A tryptophan on a beta strand is the landmark of this site on the head-tail adaptor protein from Alphaproteobacteria. Around it lie several arginines and an isoleucine from a short helix. The design facing it is a helical minibinder of 82 residues.

Target sequence: MSGIAIGEMRERVTLQSPSRTPDGAGGAEVTWTSGATVWAKVEDRGGSERLAGERLAAGTKLRLTIRYRSGITTEMRVLWNARVLNIRAVGNPDGRKRFLVLDCEEET

Starting binder sequence: SDDEFIEEFFEELLEEEDDEEINNELDNVYFFMKEYKKYKKEFLKAVKKAKKKKMSKKKVLKEFKKIYNKRKKEGKLPDLFQ

Co-folded model of the target and the binder:
């Protein structure tokens, strides 16, 4: 297996999808529905981009590698050790349906 | 070594595109085997049988569930297949 060993995916993460629900006050709120909990490799990509001027303020940037799944979008988020990670990009590192890379930004 | 054999088996087994749930459950078994060495020999027998008989991924998972369910009745295993 080129580039990613199964033993490196030792973290548990939960994928969450947004849902809109009425809040009882005449509006709607976004709530998060938990989907699959999967094994992931979690890499800290550093926060140095926060010092680069015109970049938006952002929390910790993390790169997650999970086993391939359909239906992952940038509207979803990841829950990891009680930390909320917003998915900013989804990539397929080897061009095959074996793994996905999720570029995430922590919500703090 | 047995660890290298097991890792190679799971990496080859999981290389194919397949049902997302099945692959997740197989990942759970792999990490269980790494964490709980007490049961490793029994699961290793299942790995060797699966390789010799060229079992499908679904049949492999079924064999692992059979072992797991027997040992779960003894009351000491984490949840792997929920």
């Amino acid at each position: 297996m080129s580039g990613i060993a199964i033993g490196e995916m030792r973290e548990r993460v939960t994928l969450q999808s947004p849902s809109r629900t009425p809040d009882g006050a005449g509006g709607a709120e976004v709530t998060w529905t938990s989907g699959a909990t999967v094994w992931a490799k979690v890499e800290d990509r550093g926060g140095s981009e926060r010092l680069a001027g015109e970049r938006l303020a952002a929390g910790t940037k993390l790169r997650l590698t999970i086993r391939y799944r359909s239906g992952i979008t940038t509207e979803m988020r990841v829950l990891w050790n009680a930390r909320v990670l917003n998915i900013r990009a989804v990539g397929n590192p080897d061009g095959r349906k074996r793994f996905l890379v999720l570029d995430c930004e922590e919500e703090t | 070594s047995d660890d290298e054999f097991i890792e190679e088996f799971f990496e080859e087994l999981l290389e194919e595109e397949d049902d997302e749930e099945i692959n997740n459950e197989l990942d759970n078994v792999y990490f269980f085997m790494k964490e709980y060495k007490k049961y490793k020999k029994e699961f290793l027998k299942a790995v060797k049988k699966a390789k010799k008989k060229k079992m499908s991924k679904k049949k492999v998972l079924k064999e692992f569930k059979k072992i797991y369910n027997k040992r779960k009745k003894e009351g000491k295993l984490p949840d792997l297949f929920q």

Nothing here is measured: the complexes are predicted, and every effect on binding is estimated from those models.

At the start, the binder's first helix runs from target I6 toward target R67, R96 and R98. Its second helix sets Y30 and F31 against target I6 and G7, with F31 also reaching target W39. Changes always refer to the binder, and each round is built on the running best and compared with it.

Round 1 makes N23D, which is predicted to be beneficial. Both the old and the new side chain, in the second helix, rest against target R67. The shape hardly alters, so the likely gain comes from putting a negative charge beside that arginine. N23D joins the running best.

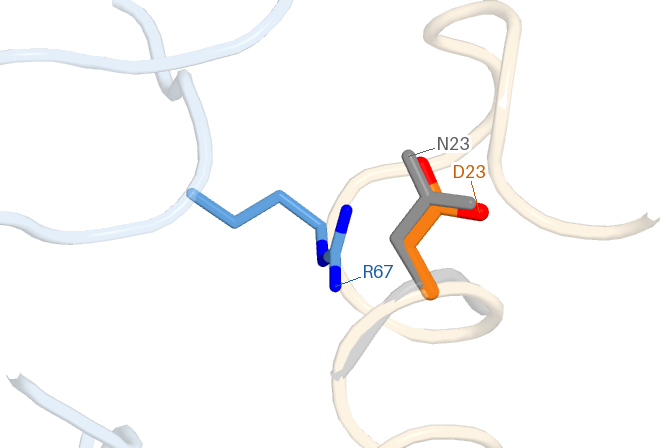
N23D beside target R67, with the old side chain in gray, the new one in orange and target residues in blue. These views use one predicted model apiece and draw its polar contacts as dashes; a bond that most other predictions lack is treated as absent in the text.

In round 2, D27L is predicted to be deleterious. Binder D27, a turn further along the helix, forms a salt bridge with target R67. Leucine gives that up to lie against target I6 and W39, while binder F31 loses touch with I6. The new hydrophobic contact apparently does not repay those losses, and D27 stays.

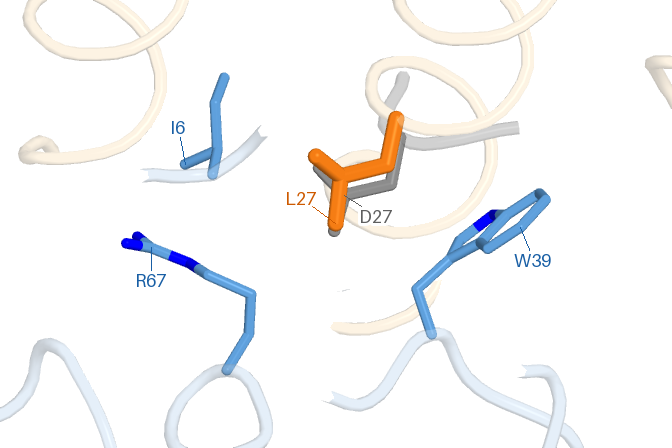
D27L with target I6, W39 and R67.

Round 3 tries N24F, and the prediction is strongly deleterious. Binder N24, also in the second helix, hydrogen bonds to the backbone of target T37. The variant cannot be placed reliably on the target, so there are no new contacts to inspect. A bulky ring with no hydrogen bonding groups plausibly suits this stretch of strand backbone poorly.

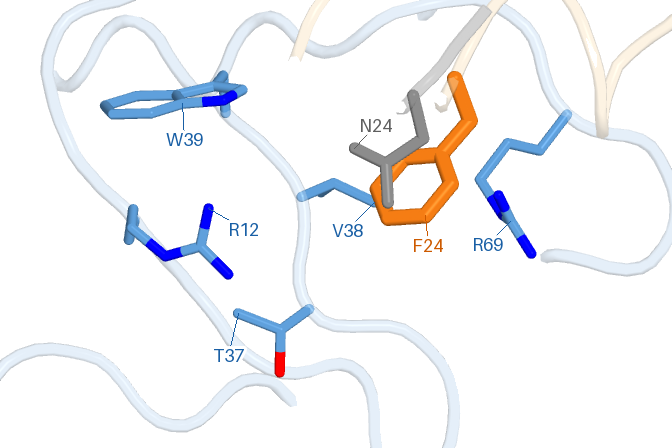
N24F among target R12, T37, V38, W39 and R69.

For round 4, D27L+A46V is predicted to be deleterious. Leucine again trades the salt bridge to target R67 for contact with target I6 and W39, although binder D23 now pairs with that arginine. Position 46, in the binder's third helix, has no consistent contact as either residue, so the result probably reflects the leucine.

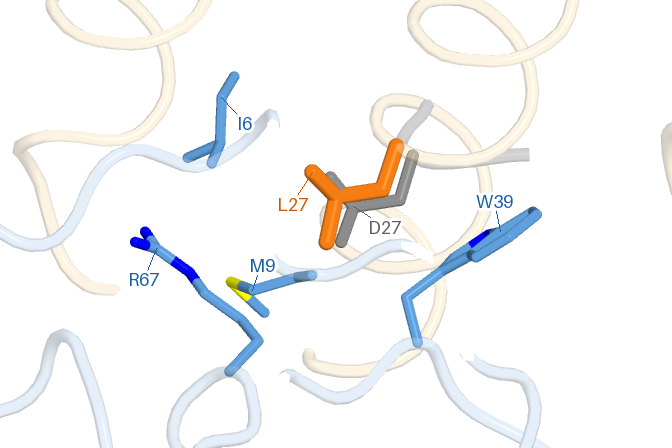
D27L with target I6, M9, W39 and R67.

Round 5 combines E20K+F31Y, with a strongly deleterious predicted effect. Binder E20, at the start of the second helix, makes a salt bridge with target R69 and hydrogen bonds to target S70. Binder F31 nestles among target I6, G7, M9, R10 and W39. No dependable complex emerges. Lysine could repel the arginine and the tyrosine hydroxyl could crowd the ring's surroundings, but the two effects cannot be separated.

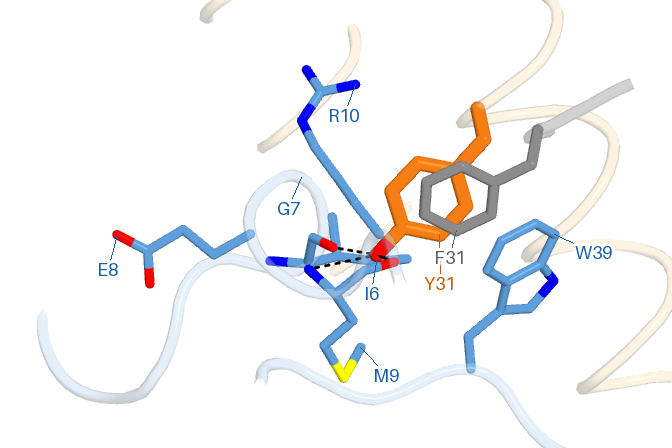
F31Y among target I6, G7, E8, M9, R10 and W39.

D27I, in round 6, is predicted to be strongly deleterious. Like leucine, isoleucine removes the carboxylate that pairs with target R67, but this time the model finds no convincing placement. Branching at the beta carbon may be the difference, since it puts bulk near the backbone and is less comfortable in a helix.

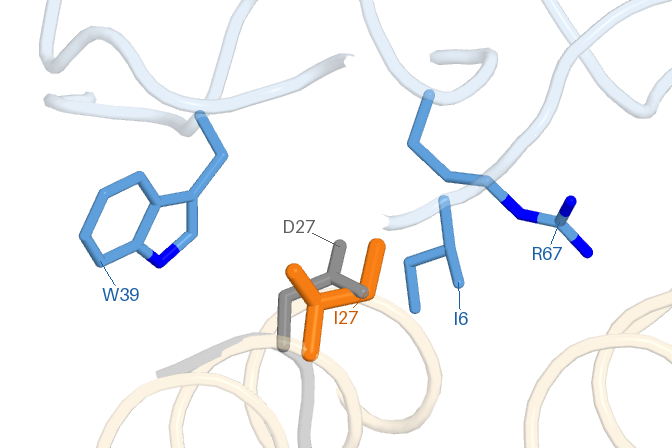
D27I with target I6, W39 and R67.

Round 7 brings N24M+D27T, a pair predicted to be strongly deleterious. It replaces both the amide that bonds to the backbone of target T37 and the acid that pairs with target R67, and the binder's position becomes uncertain. Losing neighboring polar anchors together is a reasonable explanation, though neither change is tested alone.

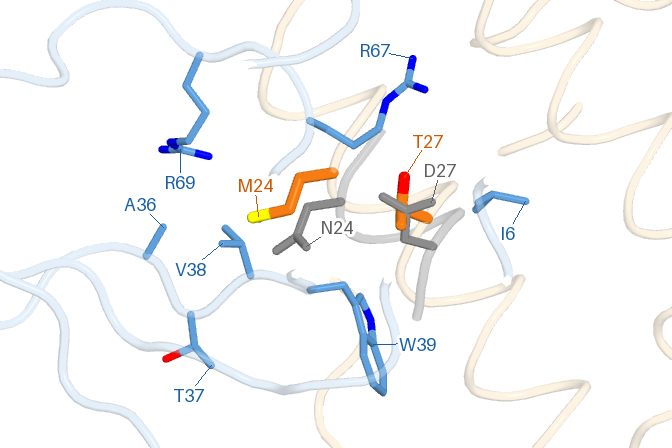
N24M+D27T facing target I6, T37, V38, W39, R67 and R69.

In round 8, L14D comes out as strongly deleterious in the prediction. Binder L14, in the first helix, leans on target R67. Aspartate might seem a natural partner for arginine, yet the variant yields no trustworthy complex. Arginine also offers a hydrocarbon stalk and a flat face to pack against, which leucine probably uses, and aspartate is a much poorer helix former.

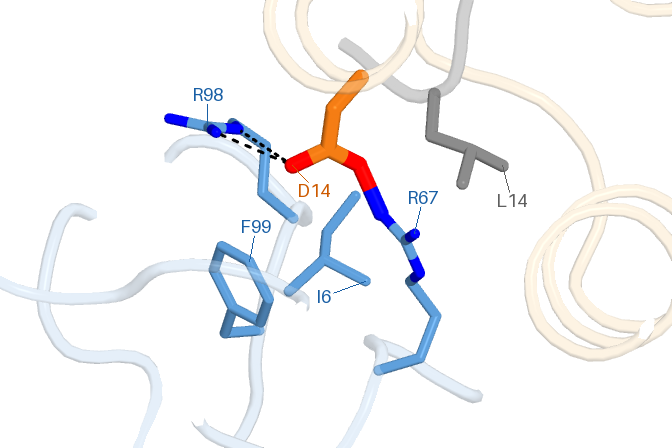
L14D near target I6, R67, R98 and F99.

Round 9 tests E11I+F31I, and the predicted effect is strongly deleterious. Binder E11, in the first helix, touches target A5 and I6 and hydrogen bonds to the backbone of I6, which an isoleucine side chain cannot do. At binder position 31, isoleucine lacks the broad ring that spans from target I6 to W39. Either loss could matter, and the modelled arrangement is too uncertain to say more.

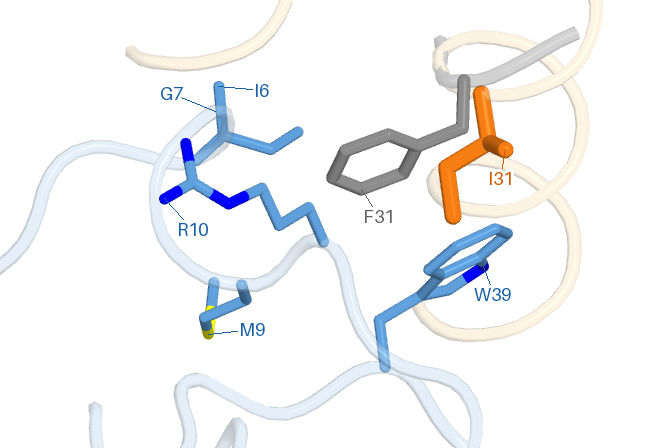
F31I, overlaid on the earlier design's pose, with target I6, G7, M9, R10 and W39.

The changes in round 10, E7D+E11D, are predicted to be strongly deleterious. Both binder glutamates lie against target I6, and shortening them leaves no credible docking geometry. Charge is preserved, so reach or helix stability is the likelier issue. In particular, binder D11 may fall short of the target backbone.

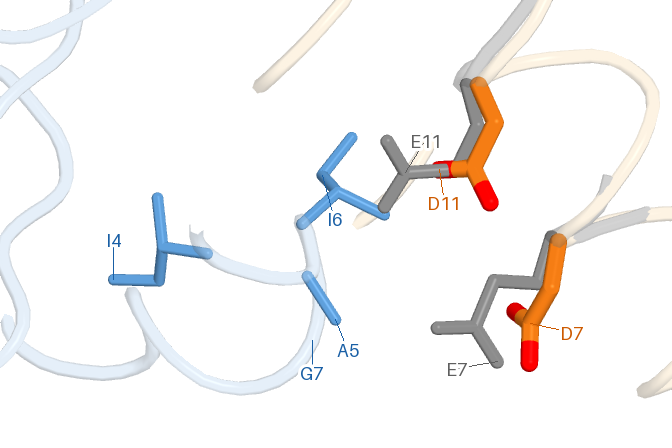
E7D+E11D, overlaid on the earlier design's pose, with target I4, A5, I6 and G7.

Round 11 pairs D18V+D27L and is predicted to be beneficial. Binder D18, in the loop between the first two helices, has no lasting contact, whereas valine settles against target Y68. Binder L27 makes its familiar trade of target R67 for I6 and W39, and binder E7 gains a hydrogen bond to the backbone of target G7.

Since D27L alone is predicted to be deleterious on this same background, D18V makes the difference, presumably by giving the loop a hydrophobic foothold. Whether valine would do as well without the leucine is untested. Both changes are carried forward.

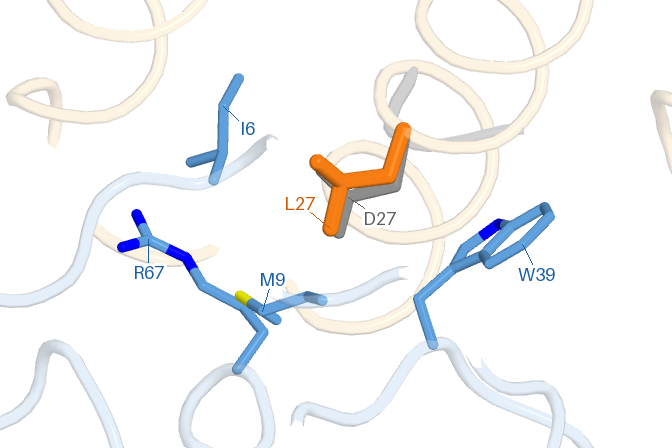
D27L beside target I6, M9, W39 and R67.

In round 12, E7W+Y30L is predicted to be strongly deleterious. Binder W7 touches target I6 and G7 but lacks the glutamate's hydrogen bond to the G7 backbone. Binder Y30 covers the same two residues, while leucine only grazes I6. Binder E11 also loses its hydrogen bond, and binder L27 comes away from target I6 and W39, suggesting that the pair unseats this end of the interface.

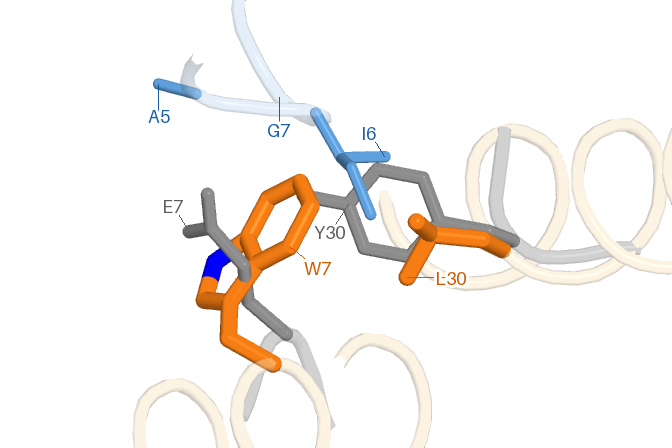
E7W+Y30L around target A5, I6 and G7.

Round 13 makes E16W+D23N, for a strongly deleterious prediction. In the running best, binder D23 both rests on target R67 and forms a salt bridge with it, whereas asparagine holds no stable contact. Loop residue E16 of the binder only brushes R67, and tryptophan finds no partner. Binder V18 also leaves target Y68. The result fits the preference for an acid seen in round 1, though the tryptophan may share the blame.

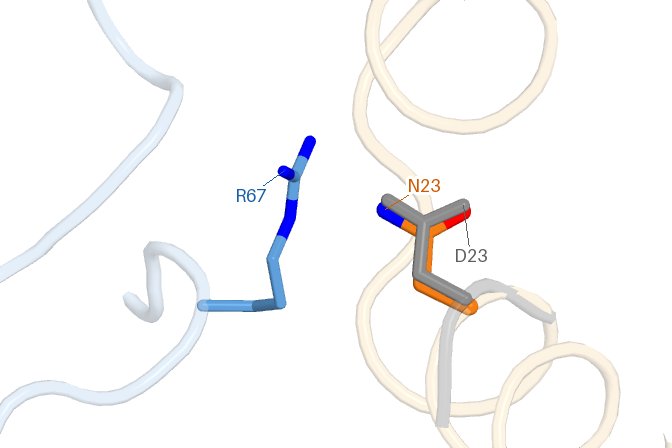
D23N next to target R67.

With L27F+F31S, round 14 is predicted to be deleterious. The pair effectively moves an aromatic ring one turn back along the second helix. Binder F27 adds target M9 and R67 to the leucine's contacts, but binder S31 keeps only target W39, giving up G7, M9 and R10. The relocated ring seems unable to replace the original.

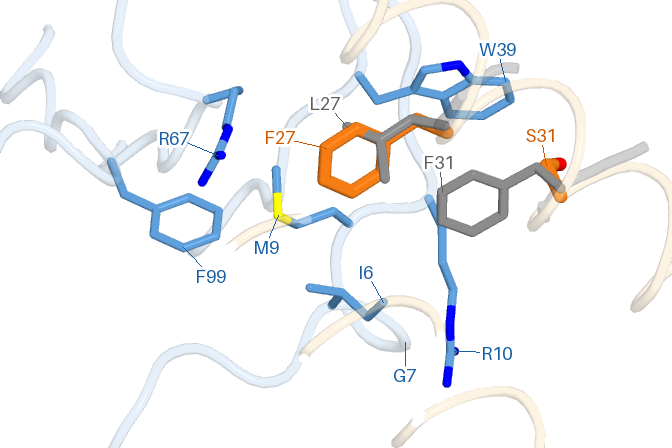
L27F+F31S with target I6, G7, M9, R10, W39 and R67.

Round 15 tries E7Q+N24E, which the prediction rates as beneficial. Binder E24 exchanges the hydrogen bond to the backbone of target T37 for one to the backbone of target W39, stays against V38 and adds a salt bridge with R12. Binder Q7 loses its hydrogen bond to target G7 and now only skims the surface, while binder E15 and V18 make new contacts with target R98. The glutamate looks like the source of the gain, but no variant isolates it. Both changes enter the running best.

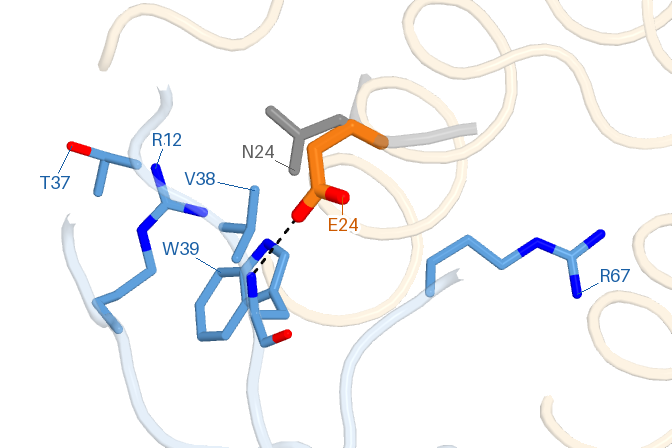
N24E with target R12, T37, V38, W39 and R67.

In round 16, V18D+F31H has a deleterious predicted effect. Returning to aspartate removes the binder loop's contacts with target Y68 and R98, in line with round 11. Binder H31 stays on target W39 and hydrogen bonds to the backbone of target M9, but loses the phenylalanine's wider packing. The new bond apparently falls short of compensating for the losses at both positions.

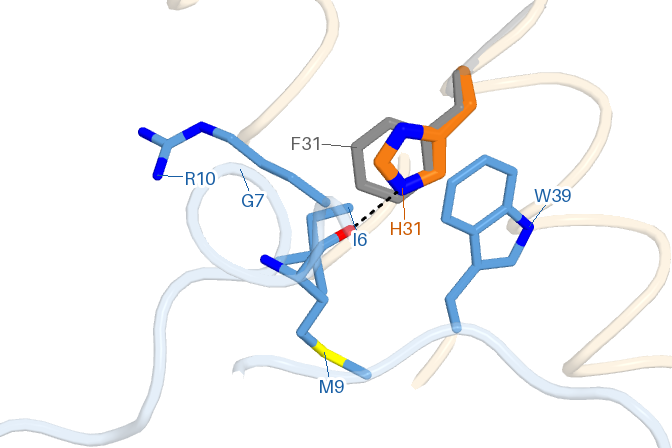
F31H among target I6, G7, M9, R10 and W39.

E15A+V18L, in round 17, is predicted to be strongly deleterious. Binder E15, at the end of the first helix, has a salt bridge with target R96 and a hydrogen bond from its own backbone to target R98, and the alanine variant keeps neither. Binder L18 loses the valine's seat on target Y68 and R98, making only glancing contact with R67 and K97. Shape may matter here as well as hydrophobicity, although the missing salt bridge confounds that reading.

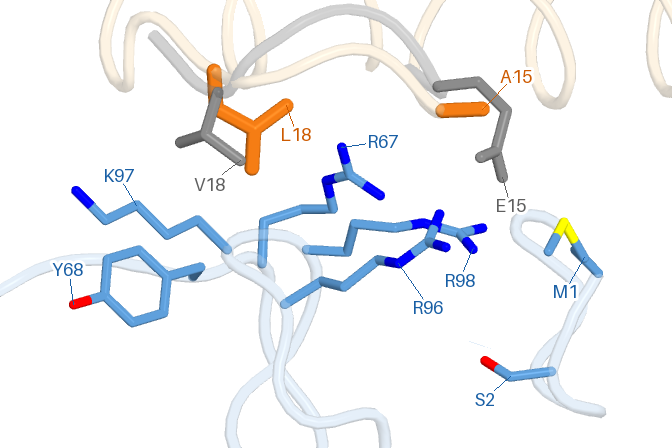
E15A+V18L near target R67, Y68, R96, K97 and R98.

Round 18 introduces E24M+K57S, and the outcome is predicted to be strongly deleterious. Binder K57, in the fourth helix, sits close to the like charge of target R67, so removing it might be expected to help. However, binder M24 gives up the glutamate's contacts with target R12, V38 and W39 and scarcely reaches T37, while binder V18 loses its packing too. Any relief from repulsion seems to be outweighed.

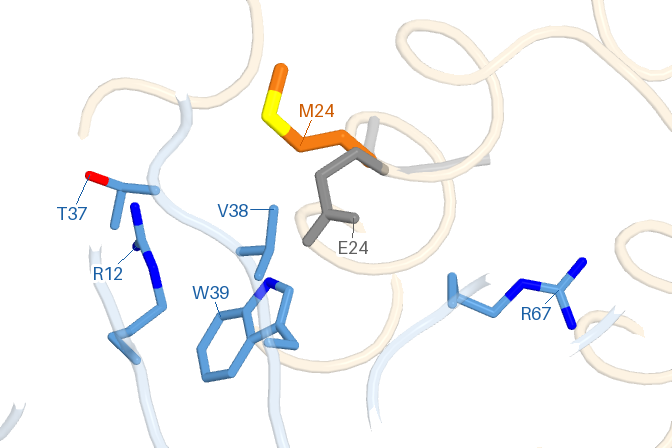
E24M with target R12, T37, V38, W39 and R67.

Round 19 tests E35D, which is predicted to be neutral. Binder E35, late in the second helix, has no persistent contact, while aspartate forms a salt bridge with target R10. The contacts do not explain why this brings no gain, and the running best keeps E35.

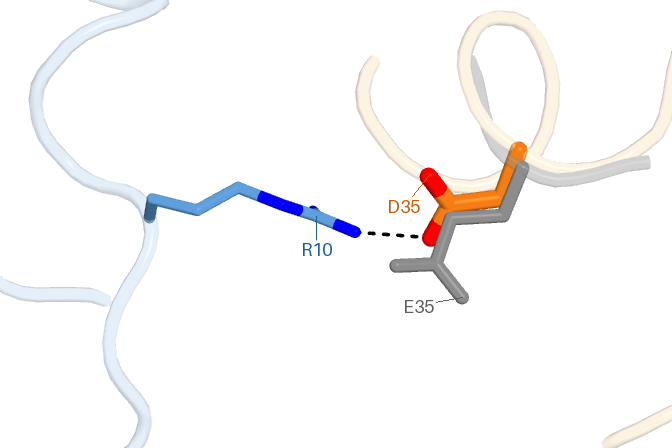
E35D beside target R10.

The best design overall is the one from round 15, carrying E7Q+D18V+N23D+N24E+D27L. Together these changes are predicted to be strongly beneficial relative to the start, and the interface is modelled with confidence.

Final binder sequence: SDDEFIQEFFEELLEEEVDEEIDEELLNVYFFMKEYKKYKKEFLKAVKKAKKKKMSKKKVLKEFKKIYNKRKKEGKLPDLFQ

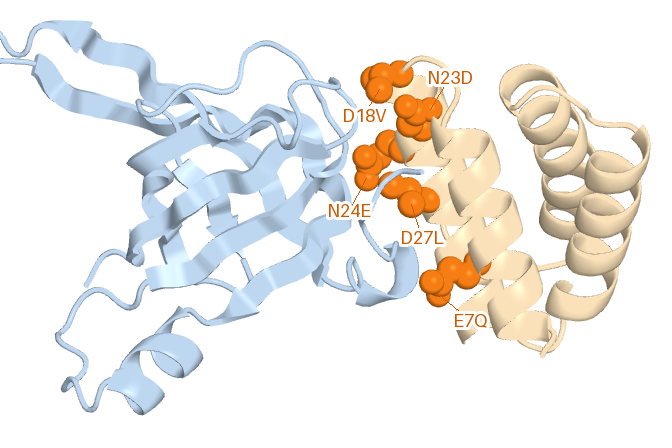
The whole final complex, with the target in pale blue, the binder in pale orange and the side chains that differ from the start as orange spheres.

For this target, the predictions favor a hydrophobic center flanked by well-placed acids. The center consists of binder Y30 over target I6 and G7, and binder F31 against target M9, R10 and W39. Binder L27 joins them, though it is only seen in an improved design alongside V18. Binder L14 supplies nonpolar packing on target R67, and a compact valine at binder position 18 reaches target Y68 and R98.

The favored acids each have a specific partner. Binder E15 pairs with target R96, E20 with R69, D23 with R67 and E24 with R12, while binder E11, E20 and E24 also hydrogen bond to the target backbone. An additional salt bridge is not automatically useful, as binder D35 shows.

The predictions argue against nonpolar residues at binder position 24, beta-branched ones at 27 and aspartate at 14. They also disfavor shortening E11, removing the acids at 15 or 20, and replacing Y30 or F31, with the caution that this evidence comes entirely from paired changes.